Side-chain swaps in a minibinder against MobA

The target is molybdopterin-guanine dinucleotide biosynthesis protein MobA from Burkholderiales.

Target sequence: MSTAERQAPGRPQAERQSATAPAGAAAIVLAAGRARRYGRDKRLEPVGAMPMFLHAALLLQHVADTLVVLGPEDESQARLLAEHGVDSVHCPQAAQGMGHSLACGVAQRREAAGWFVMPADMPFIRPATLDALARAAAEHELAAPAYQGRRGHPVWFARRYLPQLLALSGDRGARAILEAGEPFLLPVDDPGCVWDVDRPEDLERMLRAAGVQNQ

Starting binder sequence: GLTKKEKRDQRFMKFMKAELKPQMGSLRKEIADTEPGSEENEDARRMLAKARAMYDALKAGDYDEAVRLQ

Folding the sequences together gives this model.
């Protein structure tokens, strides 16, 4: 039996590894915010075959055990996630800011080796970007993708950031940690890592640019 | 039984295939609706070939290949 069937000629084995995040890593999707400027519940806007927040969560399952942080009254959203095998937690202090939401999520995955963190309104990140970030997470304690010099999402925090993450509050999220920590910036050719959906016309434009066909 | 990671990979593969299926249908329609040899037709054919290759890789369980083809 030929061994050539197992591997394409000329490709190094190490370059083909994907989804090699540190063992025990978690992903946190921040979905407790209200999109007042959007005019309706942005989380439920279709992106391909799924509501936006679910699409983002399913993307992150590619690299880690994924937890979605919801507001305290988001029962139907929690049921929808559970139907798709995605865990969630309700954050009672979600209205007090994104820092509280992130702290809630990290507390629910306190034993993780580290956390990939992303807002739910960024569904256009490519799987290849997630693979590259997962590899960077094995070698760096703080990392994020960058598109044309602009830092994007998800952001990787290794376990040593647990105390700082648990202490977060207010609206700034993890910005102070990132500004102080000098993250490894992974260059990627993926504008989706900096695209957040803010308005309905943004979503339509981004779907077209990403080649995503809604069902 | 399946490990936690294997279940997660299976869900991701199902999700990716569900995204590719309607894309391939839309591309087939574009190929049928545009002039053979035109730039639009040729672009749609290349995109369809890529999407089909990605879909086939996902069916084979080869996540690395599907992501590489993206």
């Amino acid at each position: 039996m030929s061994t050539a069937e197992r591997q394409a000629p000329g490709r190094p084995q190490a370059e083909r590894q994907s989804a090699t995040a540190p063992a025990g890593a978690a992903a946190i999707v921040l979905a407790a915010g209200r999109a007042r400027r959007y005019g309706r519940d942005k989380r439920l806007e279709p992106v391909g075959a799924m509501p936006m927040f679910l699409h983002a969560a399913l993307l992150l399952q590619h690299v880690a055990d994924t937890l979605v942080v919801l507001g305290p009254e988001d029962e139907s959203q929690a049921r929808l996630l559970a139907e798709h095998g995605v865990d969630s937690v309700h954050c009672p202090q979600a209205a007090q800011g994104m820092g509280h939401s992130l702290a809630c999520g990290v507390a629910q995955r306190r034993e993780a080796a580290g956390w990939f963190v992303m807002p739910a309104d960024m569904p256009f990140i490519r799987p290849a970007t997630l693979d590259a970030l997962a590899r960077a997470a094995a070698e760096h304690e703080l990392a994020a993708p960058a598109y044309q010099g602009r830092r994007g999402h998800p952001v990787w925090f290794a376990r040593r950031y647990l105390p700082q993450l648990l202490a977060l509050s207010g609206d700034r999220g993890a910005r102070a940690i990132l500004e102080a920590g000098e993250p490894f910036l992974l260059p990627v050719d993926d504008p989706g890592c900096v695209w957040d959906v803010d308005r309905p016309e943004d979503l339509e434009r981004m779907l077209r640019a990403a080649g995503v066909q809604n069902q | 039984g399946l490990t936690k990671k294997e279940k997660r990979d299976q869900r991701f593969m199902k999700f990716m295939k569900a995204e590719l299926k309607p894309q391939m249908g839309s591309l087939r329609k574009e190929i049928a609706d545009t002039e053979p040899g035109s730039e639009e037709n040729e672009d749609a054919r290349r995109m369809l070939a890529k999407a089909r290759a990605m879909y086939d890789a996902l069916k084979a369980g080869d996540y690395d290949e599907a992501v590489r083809l993206q």

Every structure and outcome described here comes from computation, and none from measurement.

The first design swaps Arg8, in the binder's first helix, to Phe. The starting sequence, which serves as the baseline, cannot be placed reliably on the target, so the arginine has no assignable contacts. The swap is predicted to impair binding. The variant's placement is also uncertain, leaving the cause unexplained.

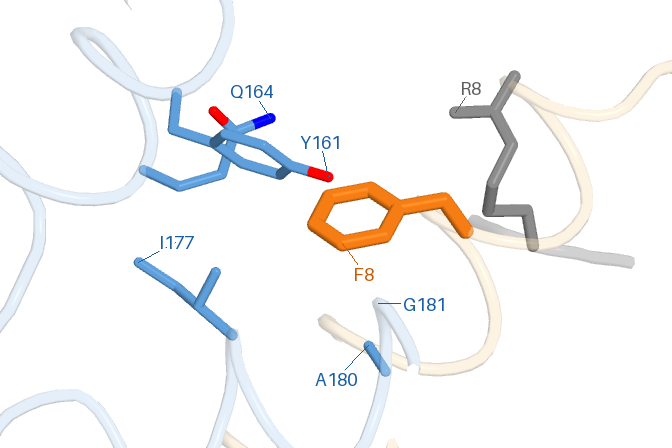
Arg8 to Phe near target Tyr161 and Ile177, with the old binder overlaid on the new pose, the old side chain gray, the new one orange and target residues blue. Dashes in these pictures mark polar contacts in a single prediction; the description keeps to bonds found in a majority of the models.

The next design changes Pro22 to Val in the same helix, again with no reliable contacts for the old residue. Predicted affinity rises sharply, and this becomes the baseline. The binder now adopts a definite pose, with Val22 against target Gly48 and Ala49. Proline lacks a backbone amide hydrogen, so replacing it probably steadies the helix, while valine supplies a small nonpolar contact.

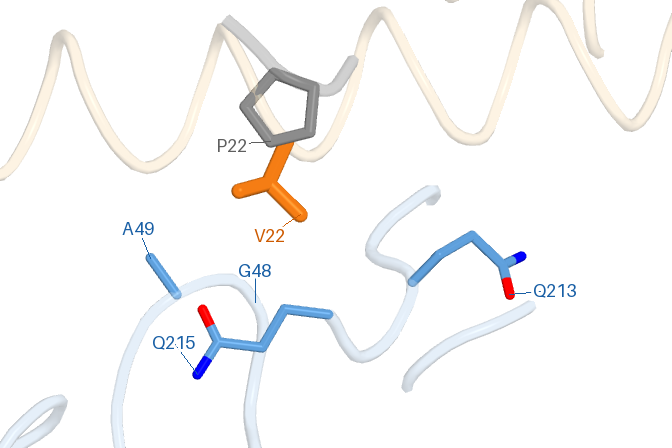
Pro22 to Val, with target Gly48, Ala49, Gln213 and Gln215.

In the binder's second helix, Met47 to Gln replaces a side chain resting on target Gly211. Predicted binding is essentially unchanged, and methionine stays. The pose shifts and glutamine finds no lasting partner, suggesting that this contact matters little to the present baseline.

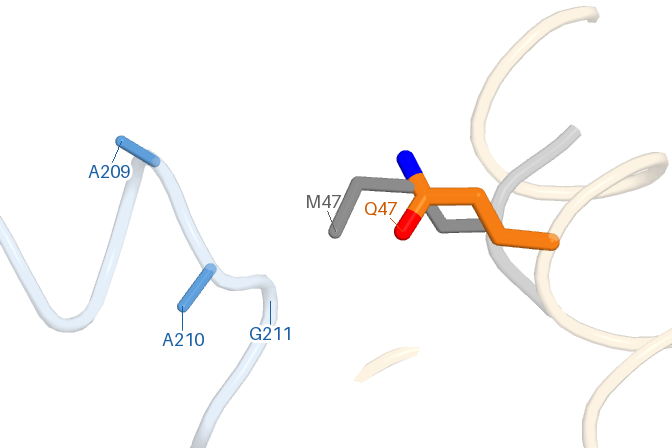
Met47 to Gln, with target Ala209, Ala210 and Gly211.

Ala60 to Ile enlarges a second-helix residue that makes no consistent contact with the target. The swap is computed to be neutral and is not kept. Isoleucine also fails to engage the target, which may explain the indifference.

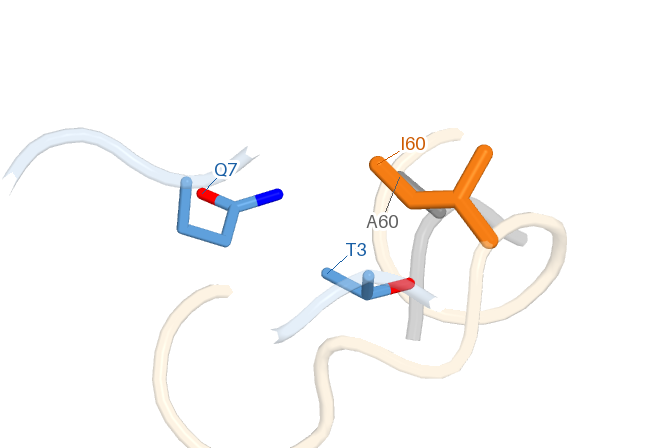
Ala60 to Ile, with target Thr3 and Gln7.

Glu19 to Met alters a first-helix residue that lies against target Gly48, Ala49 and His55 and hydrogen-bonds to the Ala49 backbone. This design is expected to be a much weaker binder. It has no dependable pose, plausibly because methionine has the reach of glutamate but cannot match it as a hydrogen-bond acceptor.

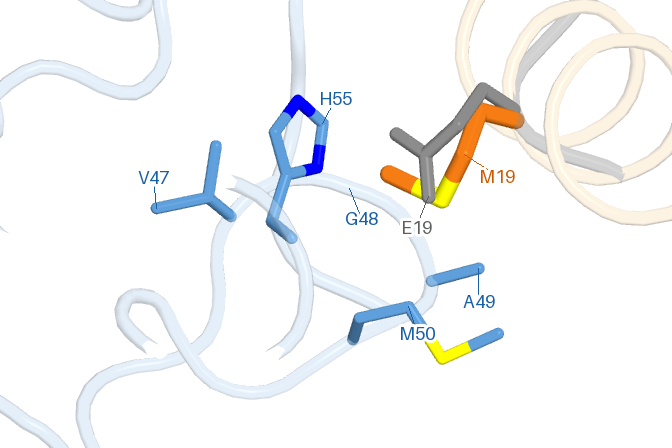
Glu19 to Met, overlaid on the baseline pose, with target Gly48, Ala49 and His55.

One helical turn away, Phe15 to Ser replaces a ring nestled among target Met50, His55, Leu58 and Leu59. Predicted affinity falls steeply. The binder's position becomes uncertain, and serine is probably too small and polar to cover this largely hydrophobic patch.

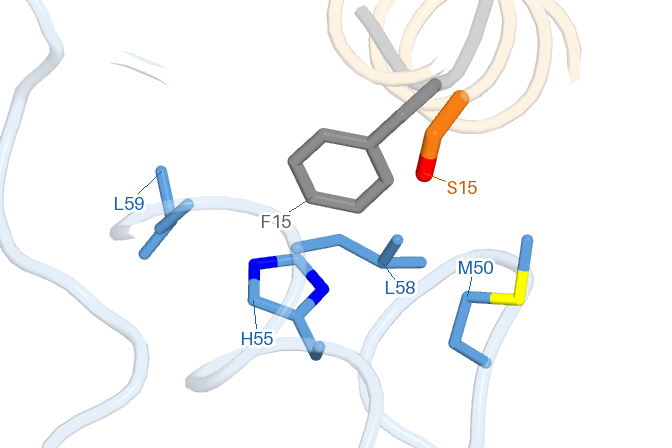
Phe15 to Ser, overlaid on the baseline pose, with target Met50, His55, Leu58 and Leu59.

Asp62 to Tyr changes a binder loop residue with no steady partner on the target. Predicted affinity holds roughly level, and aspartate is retained. Although the pose moves, the ring gains no persistent contact and so appears to add nothing.

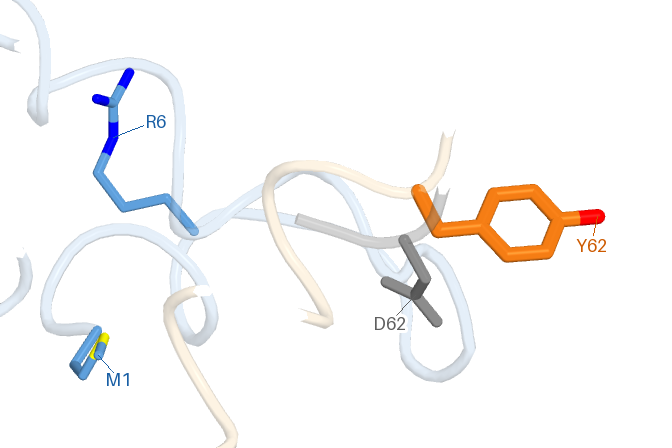
Asp62 to Tyr, with target Met1 and Arg6.

Arg8 to Tyr returns to the first helix, where the baseline's arginine hydrogen-bonds to the backbone of target Gln61 and Ala64 and also touches Asp65. The swap is computed to be highly unfavorable. No reliable pose remains. Arginine can donate hydrogen bonds to several backbone carbonyls at once, which an aromatic side chain is unlikely to reproduce.

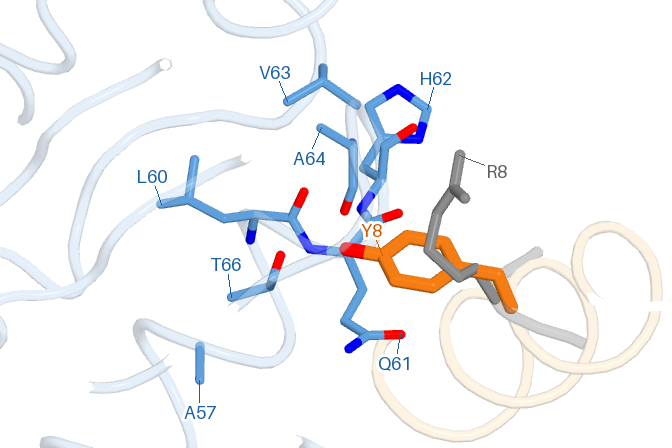
Arg8 to Tyr, overlaid on the baseline pose, with target Gln61, His62 and Ala64.

Further along that helix, Arg11 to Leu replaces a residue that hydrogen-bonds to target Gln61 and touches Gly85. This is predicted to weaken binding. In a shifted pose, leucine leans on target Leu58 and Gln61, but the nonpolar contact apparently does not repay the lost hydrogen bond.

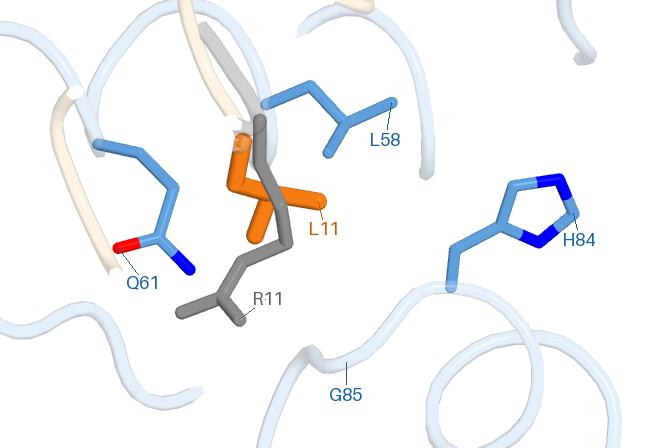
Arg11 to Leu, with target Leu58, Gln61, His84 and Gly85.

At the binder's C-terminus, Gln70 to Val changes a residue that sits against target Pro127 and hydrogen-bonds to the Ala128 backbone. The result is expected to be a far weaker binder. It cannot be docked with confidence, perhaps because a branched, nonpolar side chain fits poorly beside the target's polar backbone groups.

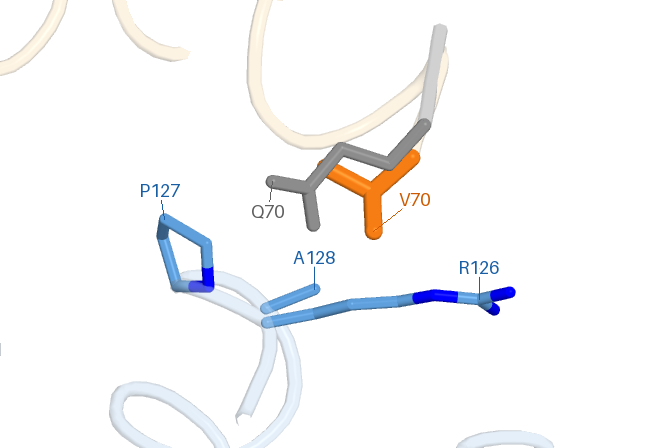
Gln70 to Val, overlaid on the baseline pose, with target Arg126, Pro127 and Ala128.

Gln70 to Ile replaces the same glutamine, with its contacts to target Pro127 and Ala128. The swap is predicted to impair binding severely. The pose is again unresolved, suggesting that an extra carbon does not make a branched hydrophobe suit this site.

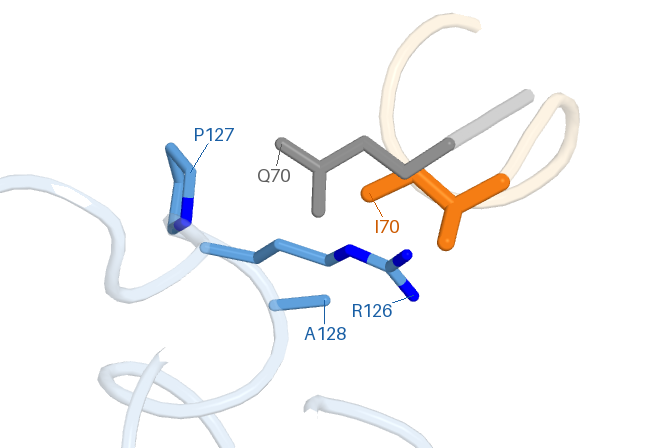
Gln70 to Ile, overlaid on the baseline pose, with target Arg126, Pro127 and Ala128.

Arg11 to Gln revisits the binder arginine that meets target Gln61 and Gly85. Computed affinity is about the same, and the baseline stands. The binder repositions, with glutamine touching target Leu58 and hydrogen-bonding to the His84 backbone. Compared with leucine, this implies that hydrogen bonding matters more here than positive charge.

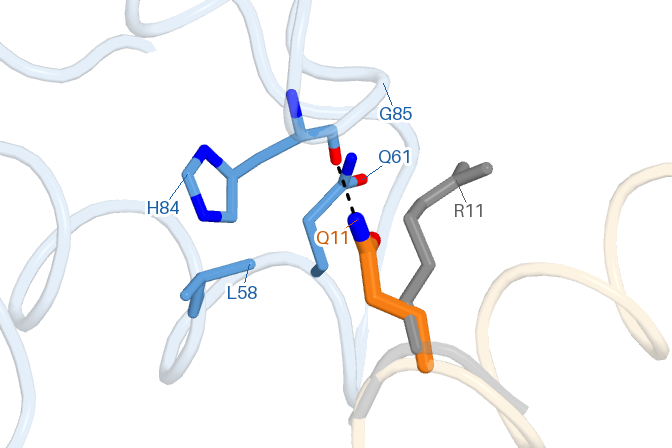
Arg11 to Gln, with target Leu58, Gln61, His84 and Gly85.

Gln70 to Ser shortens the terminal residue that contacts target Pro127 and Ala128. The swap is predicted to strengthen binding greatly, and it joins Val22 in the baseline. Serine preserves both contacts. Elsewhere, binder Gln23 and Ser26 gain hydrogen bonds to the backbone of target Ala210 and Gly211, respectively; Gln23 also meets target Val212, while Ser26 stops resting on target Gln213. A small polar terminus may let the whole binder settle better, although the link to these distant changes is unclear.

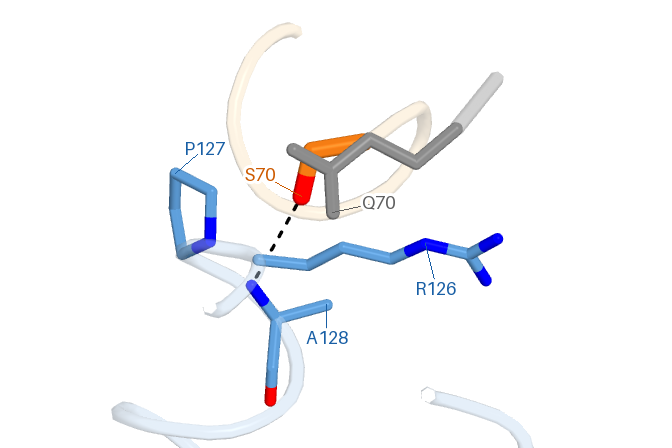
Gln70 to Ser, with target Arg126, Pro127 and Ala128.

Asp64 to Pro alters a residue early in the binder's third helix that touches target Arg16. Predicted binding scarcely changes, and the swap is not carried forward. Proline makes no stable contact, and binder Glu19 loses a hydrogen bond to target His55. Helices often accept proline in their first turn, which may account for the tolerance.

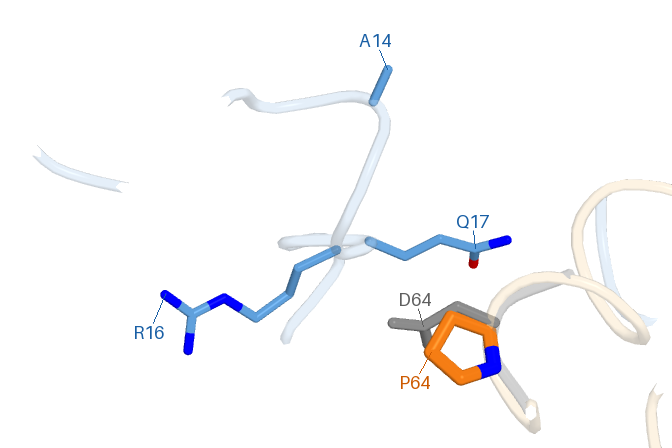
Asp64 to Pro, with target Ala14, Arg16 and Gln17.

Late in the first helix, Glu30 to Thr replaces a residue that only grazes target Gln213. The swap is predicted to improve binding and enters the baseline. Threonine hydrogen-bonds to target Gln213 and Asn214. The backbone of binder Ser26 also bonds to that asparagine, while binder Val22 and Met47 pick up contacts with target Gln215 and Gly211, respectively. A short hydroxyl-bearing side chain probably lets the target's tail lie closer to the helix.

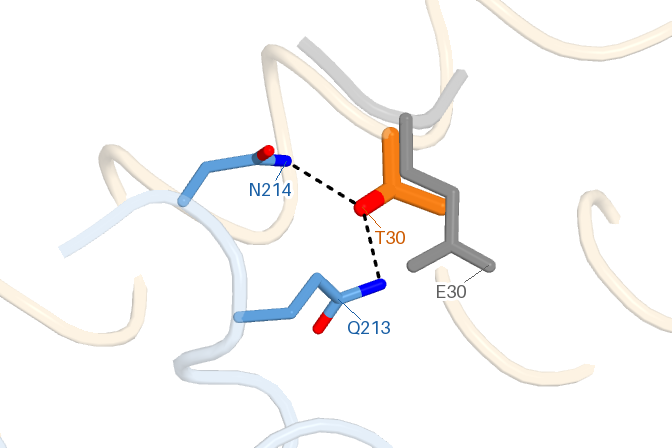
Glu30 to Thr, with target Gln213 and Asn214.

Met47 to His changes the second-helix residue lying against target Gly211. Predicted affinity falls markedly. Histidine still touches that glycine, but the pose shifts, and binder Ser26 loses its hydrogen bonds to target Gly211 and Asn214 and its contact with Val212. New contacts from binder Gln23 to target Gly211 and from Ser26 to target Gln213 seem not to compensate. A rigid ring may disturb the tail where flexible methionine and glutamine do not, though the glutamine result comes from an earlier baseline.

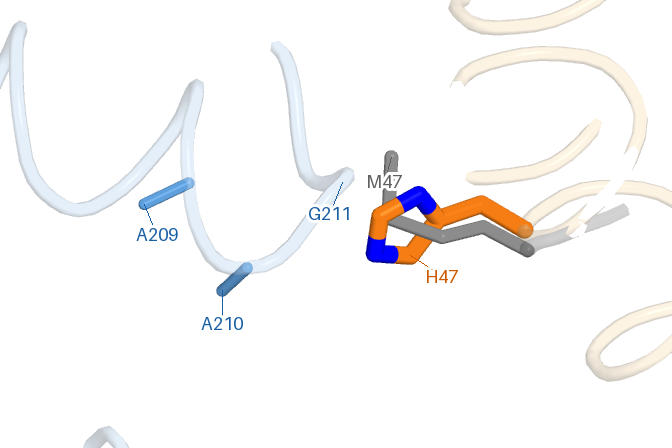
Met47 to His, with target Ala209, Ala210 and Gly211.

The best design overall combines Pro22 to Val, Gln70 to Ser and Glu30 to Thr. It has a confidently modelled interface and is expected to be a much stronger binder than the start.

Final binder sequence: GLTKKEKRDQRFMKFMKAELKVQMGSLRKTIADTEPGSEENEDARRMLAKARAMYDALKAGDYDEAVRLS

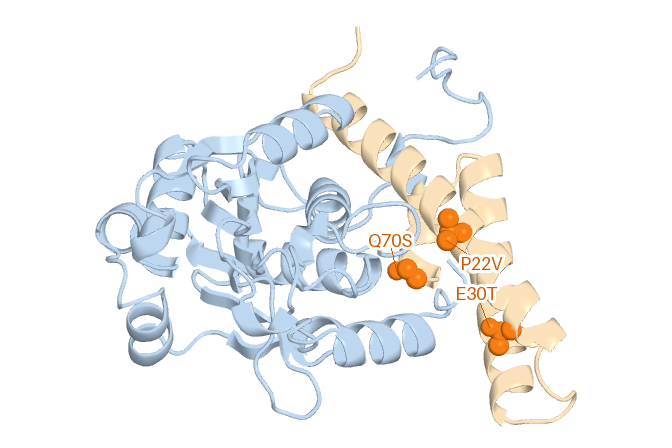
The final complex, with the target pale blue, the binder pale orange and the side chains that differ from the start as orange spheres.

The predictions favor a binder whose first helix carries most of the interface. It presents a large hydrophobe, Phe15, to the target patch around Leu58 and Leu59, flanked by a hydrogen-bond donor, Arg8, for the target's Gln61 backbone and an acceptor, Glu19, for target Ala49 and His55. Binder position 11 suits a hydrogen-bonding arginine or glutamine, and position 22 suits a compact valine. Binder Gln23, Ser26 and Thr30 offer neutral polar groups to the target's C-terminal tail, with flexible Met47 alongside, while small, polar Ser70 fits beside target Pro127 and Ala128.

The predictions disfavor proline at binder position 22, aromatic rings at 8, serine at 15, histidine at 47 and the nonpolar replacements tried at 11, 19 and 70. Added bulk at 60 or 62 brings no computed benefit.